Biochemist: This site offers greasy side chains beside polar strand backbone, so a binder has to cover the former while satisfying the latter. The target is a UPF0033 domain-containing protein from Asticcacaulis, and the binder is an antibody Fv, numbered sequentially along each chain.

Target: MTNLTKYIVDARGHRCPVPTLRLRKRLEETSQGTVVILWVDDPMAKVDVPHFCNKNNYIITSFNFEGDFMTFAVTRSGAD

Starting design: VH: QVQLVQSGAEVKKPGSSVKVSCKASGGSFSNSGVSWVRQAPGQGLEWMGGIIPILGLTNYAQKFQGRVTITADESSAYMELSSLRSEDTAVYYCATNEGEATPVLFDYWGQGTLVTVSS VL: DIQMTQSPSTLSASVGDRVTITCRASQNINDYLAWYQQKPGKAPNLLIYKASTLQTGVPSRFSGSGSGTEFTLTISSLQPDDLATYYCQQHPTLPTFGQGTKVEVK

A model of the two together, with the target as the first chain:
């Protein structure tokens, strides 16, 4: 788990637009080829995060339920 | 343990469409990612596209954009390829990852479906 | 698209030999690389993901290493059952595969 915390955006306890704004900020701070893991418990995230990623050309490469929160694995498209 | 069973082989004429099905028998696609990967005779593996059904989210390889449609319901996934050409002759596999809704890593594969496109 | 290039395209080796297959990515993919084995007439099987994590049930003679743009799959002692084609595949974004490495056992 040592390097995974570096790429985790914990947005639990927040609602739109905070989770997606934090996600974008971290994606812009990381290099190409990096996967960022968003932790979110906003019920609307299942709709909001995919819409946001589509609008910004981010790719969701994984989605999971972790009990009381969701995780999205997100990367930038290869076009930068 | 998930088993993926695909529909049978098909022979198609150029210009037509094919729809290949993939059924999950030890689980469902509701919490999984499903992808389609093809392999022409004697050639390598080629990812065509995938779906995360719970999000209603599809992604397609640029090469197939506009010709491929991937859909899924609770226990089945479908890949439809239109405007078929002879170079579309291949074995088409569905593939999934157990325990993670991802279309980018594949630990379970269907048996493959041969689609032959000939005039 | 991230291009994946494997080498060699074909290799022959004797039982017990150490075999190394390389895979090069056209851009940094960190450690998000998978290796698949495909035996003749069969669907591929996942061997390794995240560059070095062995999939459950895969023999310990298989190992993976590398990060960034250069990766290796190693078979420490080749067995007859290892007759197959091996593919690398990047997985930080939409998948692309290497062209494959055919391993022949002599």
């Amino acid at each position: 788990m040592t390097n995974l915390t570096k790429y985790i955006v914990d947005a639990r306890g927040h609602r739109c637009p905070v989770p997606t704004l934090r996600l974008r900020k971290r994606l812009e701070e990381t290099s190409q080829g990096t996967v960022v893991i968003l932790w979110v418990d906003d019920p609307m995230a299942k709709v909001d995060v995919p819409h946001f990623c589509n609008k910004n050309n981010y790719i969701i490469t994984s989605f999971n339920f972790e009990g009381d929160f969701m995780t999205f694995a997100v990367t930038r498209s290869g076009a930068d | 343990q998930v088993q993926l069973v695909q529909s049978g082989a098909e022979v198609k004429k150029p210009g037509s469409s094919v729809k290949v099905s993939c059924k999950a028998s030890g689980g469902s696609f509701s919490n999984s990612g499903v992808s389609w990967v093809r392999q022409a005779p004697g050639q390598g593996l080629e990812w065509m596209g995938g779906i995360i059904p719970i999000l209603g989210l599809t992604n397609y390889a640029q090469k197939f954009q506009g010709r491929v449609t991937i859909t899924a319901d609770e226990s089945s996934a479908y890949m439809e390829l239109s405007s078929l050409r002879s170079e579309d002759t291949a074995v088409y596999y569905c593939a999934t990852n157990e325990g993670e809704a991802t279309p980018v890593l594949f630990d379970y594969w269907g048996q493959g479906t041969l689609v032959t496109v000939s005039s | 698209d991230i291009q994946m290039t494997q080498s060699p395209s074909t290799l022959s080796a004797s039982v017990g030999d150490r075999v190394t297959i390389t895979c090069r990515a056209s851009q940094n993919i960190n450690d998000y690389l998978a290796w698949y084995q495909q035996k003749p007439g069969k669907a591929p099987n996942l061997l390794i993901y995240k560059a070095s994590t062995l999939q459950t049930g895969v023999p310990s003679r298989f190992s993976g290493s590398g990060s960034g743009t250069e990766f290796t799959l190693t078979i420490s002692s080749l067995q007859p059952d290892d007759l197959a084609t091996y593919y690398c595949q990047q997985h930080p974004t939409l998948p692309t595969f290497g062209q494959g490495t055919k391993v022949e056992v002599k």

Structural biologist: All structures and binding changes here are computed, not measured. Initially, heavy-chain I54 and L55 cover a hydrophobic patch around target F63, while CDR-H3 runs along target T61 to F63. The light chain meets target G33 to V35 and I59.

Biochemist: Would heavy-chain L55T+L57G disrupt binding?

Structural biologist: Yes, predicted binding falls sharply. In CDR-H2, L55 nestles among target K46, P50, F63 and F72, and L57 rests on target I60. The variant cannot be placed reliably. Lost hydrophobic surface is a plausible cause, though the two changes are not separated.

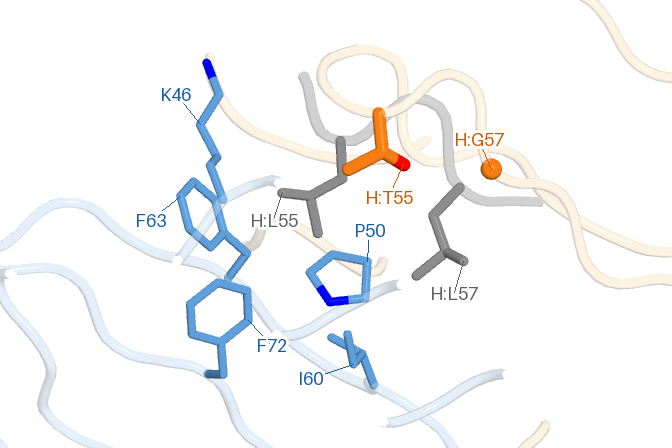
Heavy-chain L55T+L57G on the earlier pose, near target K46, P50, I60, F63 and F72, with old side chains gray, new ones orange and target residues blue. The close-ups each come from a single predicted structure, whose polar contacts are dashed; the description keeps to bonds found in a majority of the models.

Biochemist: Give a verdict on light-chain I29E: tighter, looser or the same?

Structural biologist: Much looser, as modelled. In CDR-L1, I29 only grazes target G33, and glutamate finds no lasting contact. That hardly explains the drop; perhaps a charge here unsettles the loop.

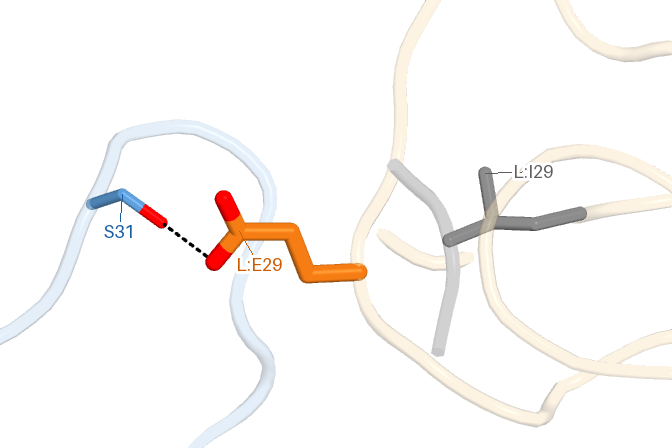
Light-chain I29E near target S31, with the old binder laid onto the new pose.

Biochemist: Would heavy-chain L55N + light-chain L94Y be worth keeping?

Structural biologist: No, computed binding declines steeply, with no dependable pose. Asparagine brings a polar amide to the hydrophobic patch, while tyrosine enlarges the CDR-L3 residue lying against target I59. Either could be responsible.

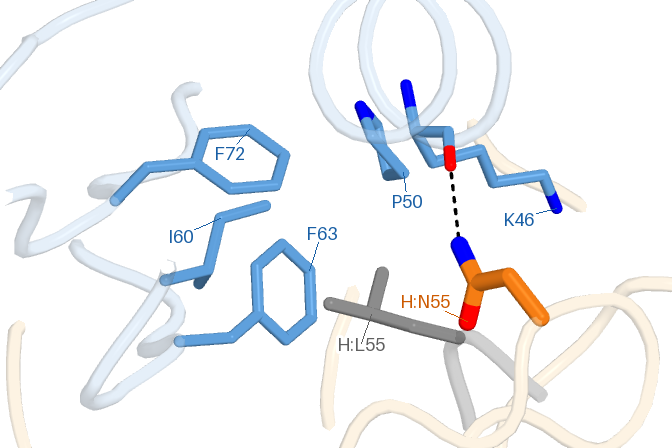
Heavy-chain L55N with target K46, P50, I60, F63 and F72.

Biochemist: Should heavy-chain L55G+G99S be avoided?

Structural biologist: Yes, expected binding drops heavily, and the binder's placement is uncertain. G99 in CDR-H3 only brushes target N64, so I suspect the removal of leucine's side chain, although this step doesn't isolate it.

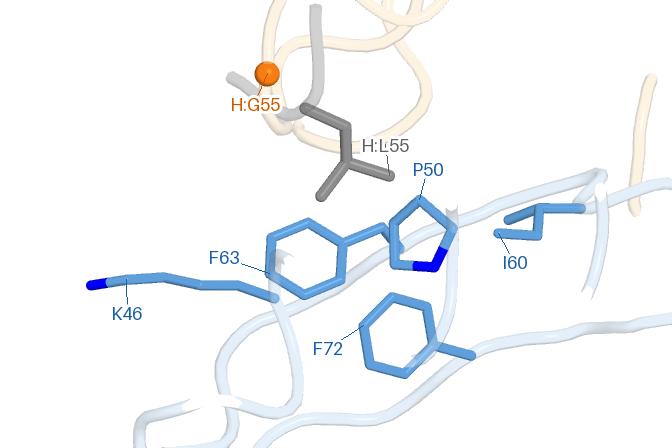
Heavy-chain L55G with target K46, P50, I60, F63 and F72.

Biochemist: Does heavy-chain L57V + light-chain T93S undermine the working design?

Structural biologist: No, it keeps pace in the prediction. Valine only skims target I60 and P50, and serine in CDR-L3 retains just a faint touch on target T61. New hydrogen bonds, from heavy-chain N59 to target I60 and heavy-chain E100 to target N64, may compensate. The starting sequence remains the working design.

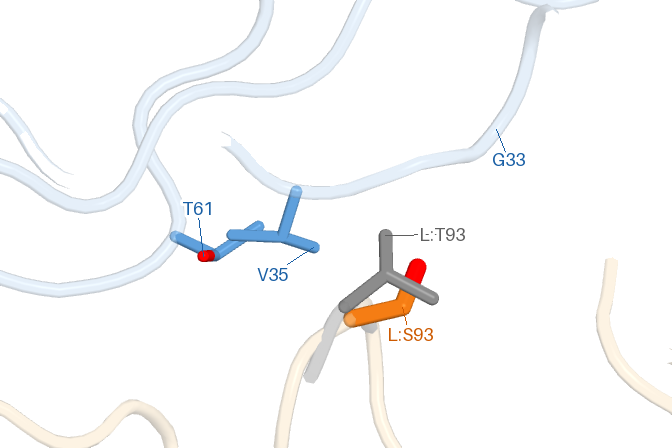
Light-chain T93S near target G33, V35 and T61, with the old binder laid onto the new pose.

Biochemist: Does the antibody bind better with heavy-chain L55Y?

Structural biologist: No, it is predicted to bind far worse, and no trustworthy pose emerges. This change stands alone, so position 55 itself matters. Tyrosine's ring and hydroxyl may not fit where leucine meets target F63 and F72.

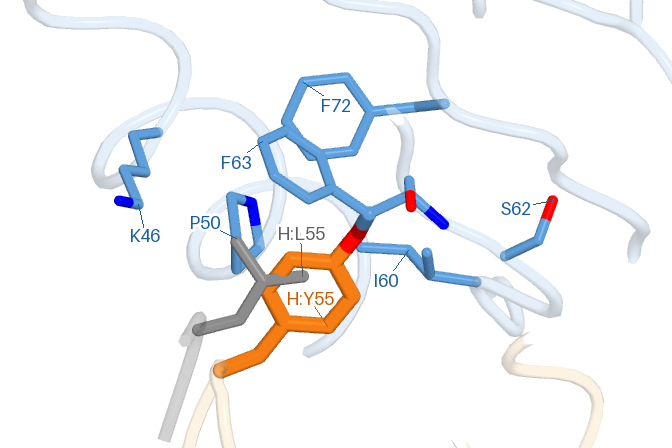
Heavy-chain L55Y with target K46, P50, I60, S62, F63 and F72.

Biochemist: Would heavy-chain L57N disrupt binding?

Structural biologist: No, it enhances modelled binding and joins the working design. Packing against target I60 gives way to light touches on target P50, N54 and I60. Meanwhile, heavy-chain L55 gains target I60, and heavy-chain P103 settles against target T61. A polar residue here may let its neighbours seat better.

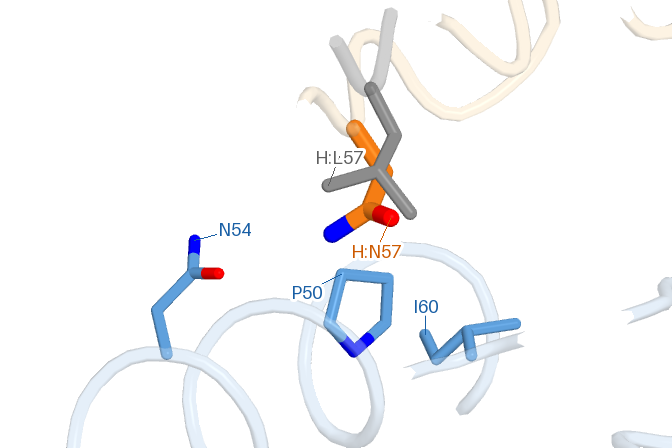
Heavy-chain L57N with target P50, N54 and I60.

Biochemist: Is light-chain N30T tighter, looser or the same?

Structural biologist: The same, by prediction, so it isn't kept. N30 hydrogen-bonds to target G33 and T34 in the starting model, but has no stable partner in the working design. Threonine finds none either.

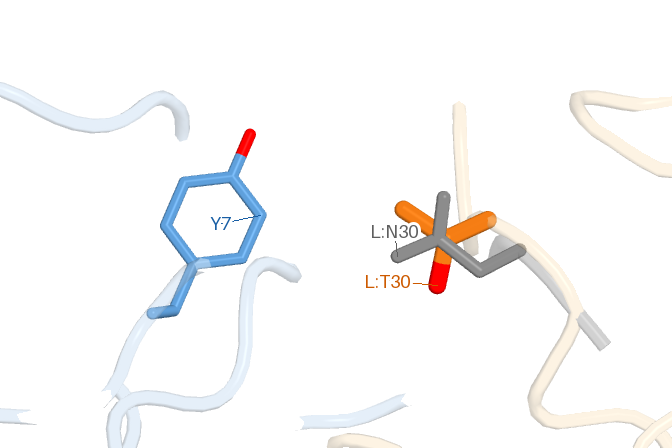
Light-chain N30T near target Y7.

Biochemist: Would heavy-chain A101P+P103M be worth adopting?

Structural biologist: No, predicted binding declines. In CDR-H3, P101 preserves the backbone hydrogen bond with target F63 and adds packing against target N64. M103 still lies against target T61 and adds a backbone bond to it. These gains leave the decline unexplained, though moving a proline could strain the loop.

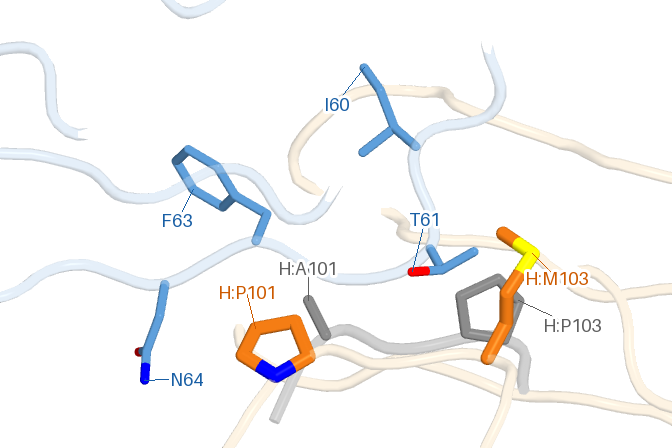
Heavy-chain A101P+P103M with target I60, T61, F63 and N64.

Biochemist: Should heavy-chain L55M+T102Q be avoided?

Structural biologist: Yes, computed binding drops greatly, leaving no reliable pose. Methionine is hydrophobic but lacks leucine's branched shape. Glutamine may be too long to replace T102, which hydrogen-bonds to the backbone of target T61 and leans on target S62. The blame could lie with either.

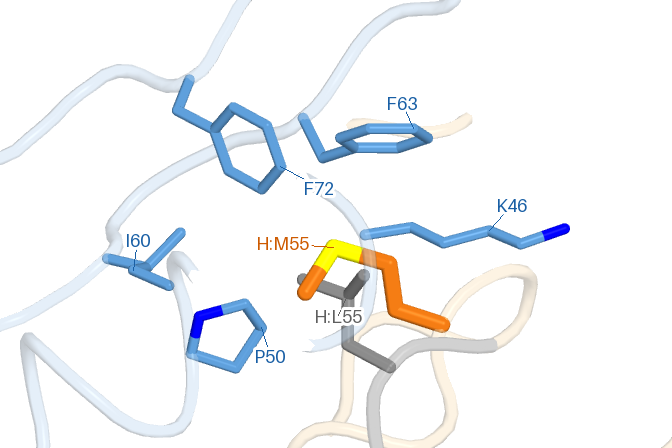
Heavy-chain L55M with target K46, P50, I60, F63 and F72.

Biochemist: Does heavy-chain A101S + light-chain L94F undermine the working design?

Structural biologist: Yes, severely, in the model. Position 101 loses both its backbone bond and its packing with target F63, while F94 still meets target I59. Serine could make the same backbone bond, so its loss suggests a shifted pose, which either change might cause.

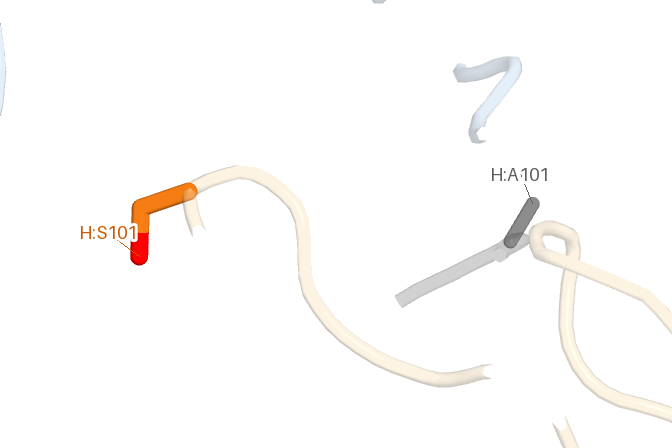
Heavy-chain A101S, with the old binder laid onto the new pose and no target residue close enough to draw.

Biochemist: Is binding better with light-chain N30D+P92A?

Structural biologist: Yes, it is predicted to be better, and both changes are carried forward. D30 now grazes target Y7, while A92 in CDR-L3 keeps proline's faint contacts with target G33, V35, T61 and T75. Heavy-chain N59 gains packing against target I59. Such small differences don't clearly explain the improvement.

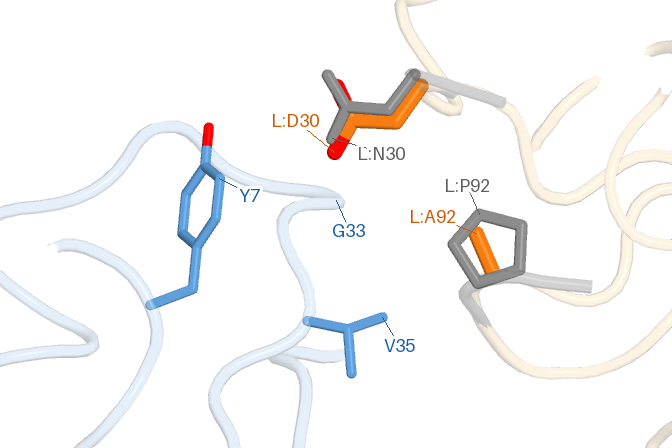
Light-chain N30D+P92A with target Y7, G33 and V35.

Biochemist: Would heavy-chain A101I+P103I disrupt binding?

Structural biologist: No, it enhances computed binding, and both enter the working design. I101 keeps the backbone bond and packing with target F63. I103, which has the amide hydrogen that proline lacks, adds a backbone bond to its packing with target T61. Heavy-chain T102 gains a hydrogen bond to target S62, and light-chain I2 and Q27 reach target Q32, though heavy-chain I52 and N59 lose packing. The earlier M103 also bonds to T61, so that bond alone isn't enough. Beta-branched side chains favor extended backbone, which may help this pair lie along the strand.

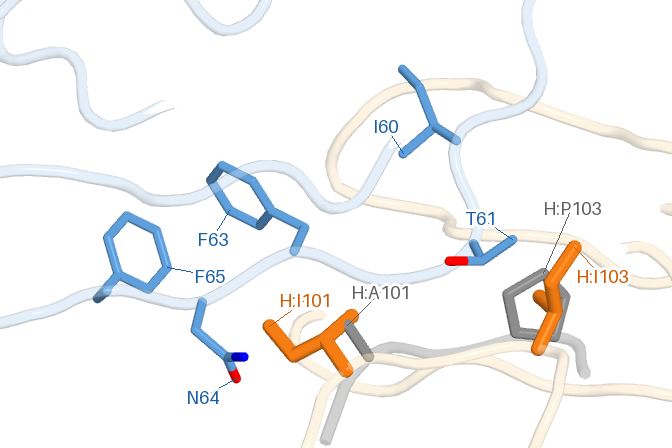
Heavy-chain A101I+P103I with target I60, T61, F63, N64 and F65.

Biochemist: What is the verdict on heavy-chain L55Y+I101L?

Structural biologist: Far looser, as predicted, with no credible pose. Both replaced residues lie against target F63. L55Y is already damaging alone, so this step says little about leucine at 101.

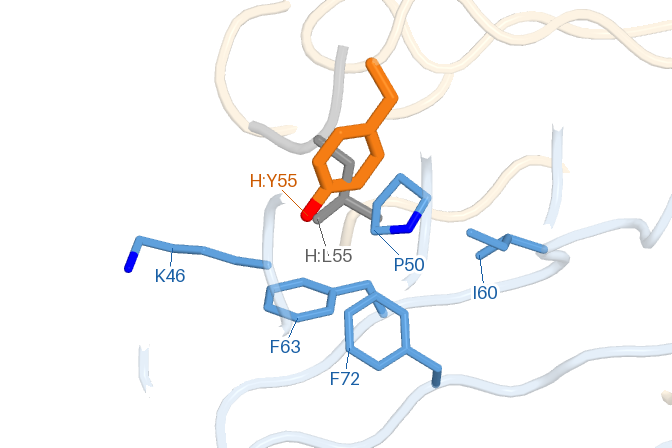
Heavy-chain L55Y with target K46, P50, I60, F63 and F72.

Biochemist: Would heavy-chain N97L be worth keeping?

Structural biologist: Not especially; expected binding barely changes, and N97 stays. Neither residue holds a target contact from this CDR-H3 position. Light-chain T93 gains a hydrogen bond to target T75, while heavy-chain E100 loses packing against target S62.

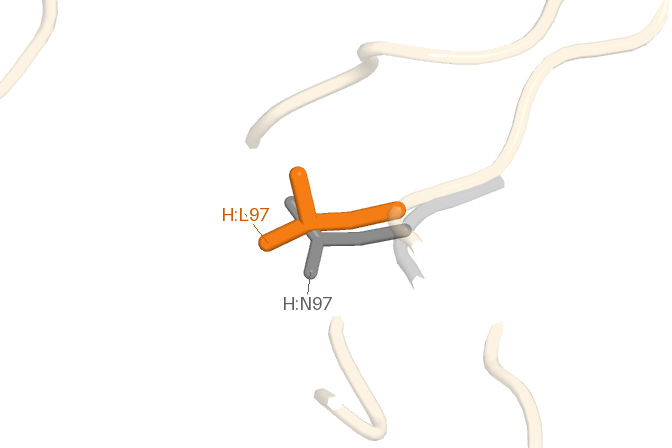
Heavy-chain N97L, with no target residue close enough to draw.

Biochemist: Should heavy-chain I101Y+I103S be avoided?

Structural biologist: Yes, modelled binding drops. Y101 trades the bond and packing with target F63 for a backbone hydrogen bond to target S62. S103 hydrogen-bonds to the backbone of target I60 and T61 but gives up packing, and heavy-chain E100 loses its hold on target S62. The new polar contacts apparently don't repay those losses.

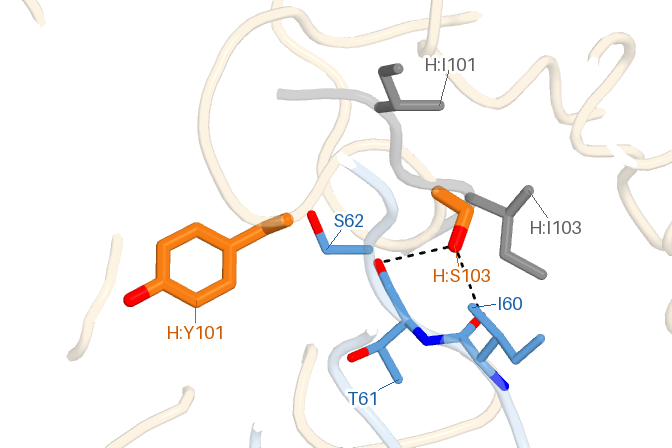
Heavy-chain I101Y+I103S near target I60, T61 and S62, with the old binder laid onto the new pose.

Biochemist: Which design comes out best overall?

Structural biologist: The one with heavy-chain L57N+A101I+P103I and light-chain N30D+P92A. It is predicted to bind far better than the start, with a confidently modelled interface.

Final design: VH: QVQLVQSGAEVKKPGSSVKVSCKASGGSFSNSGVSWVRQAPGQGLEWMGGIIPILGNTNYAQKFQGRVTITADESSAYMELSSLRSEDTAVYYCATNEGEITIVLFDYWGQGTLVTVSS VL: DIQMTQSPSTLSASVGDRVTITCRASQNIDDYLAWYQQKPGKAPNLLIYKASTLQTGVPSRFSGSGSGTEFTLTISSLQPDDLATYYCQQHATLPTFGQGTKVEVK

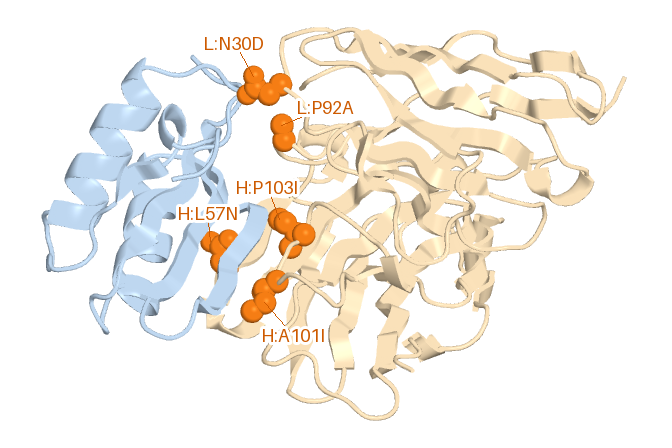
The final complex, with the target pale blue, the binder pale orange and side chains that differ from the start as orange spheres.

Biochemist: So what does this target want from a binder?

Structural biologist: The predictions favor aliphatic residues at heavy-chain 54 and 55, with I54 against target F63 and F65, and L55 among target K46, P50, I60, F63 and F72. Nearby, they favor asparagine at heavy-chain 57, which hydrogen-bonds to target N54 in the final model.

Along the strand, they favor heavy-chain I101 and I103 as a pair, combining backbone bonds with packing on target F63 and T61, while the polar heavy-chain E100 and T102 engage target S62. Light-chain Y32 and L94 cover target V35 and I59, and light-chain D30 and A92 are favored together.

They argue against replacing heavy-chain L55, since every variant doing so fares far worse, although only tyrosine is tested alone. They also disfavor glutamate at light-chain 29, and giving up CDR-H3 packing for extra hydrogen bonds.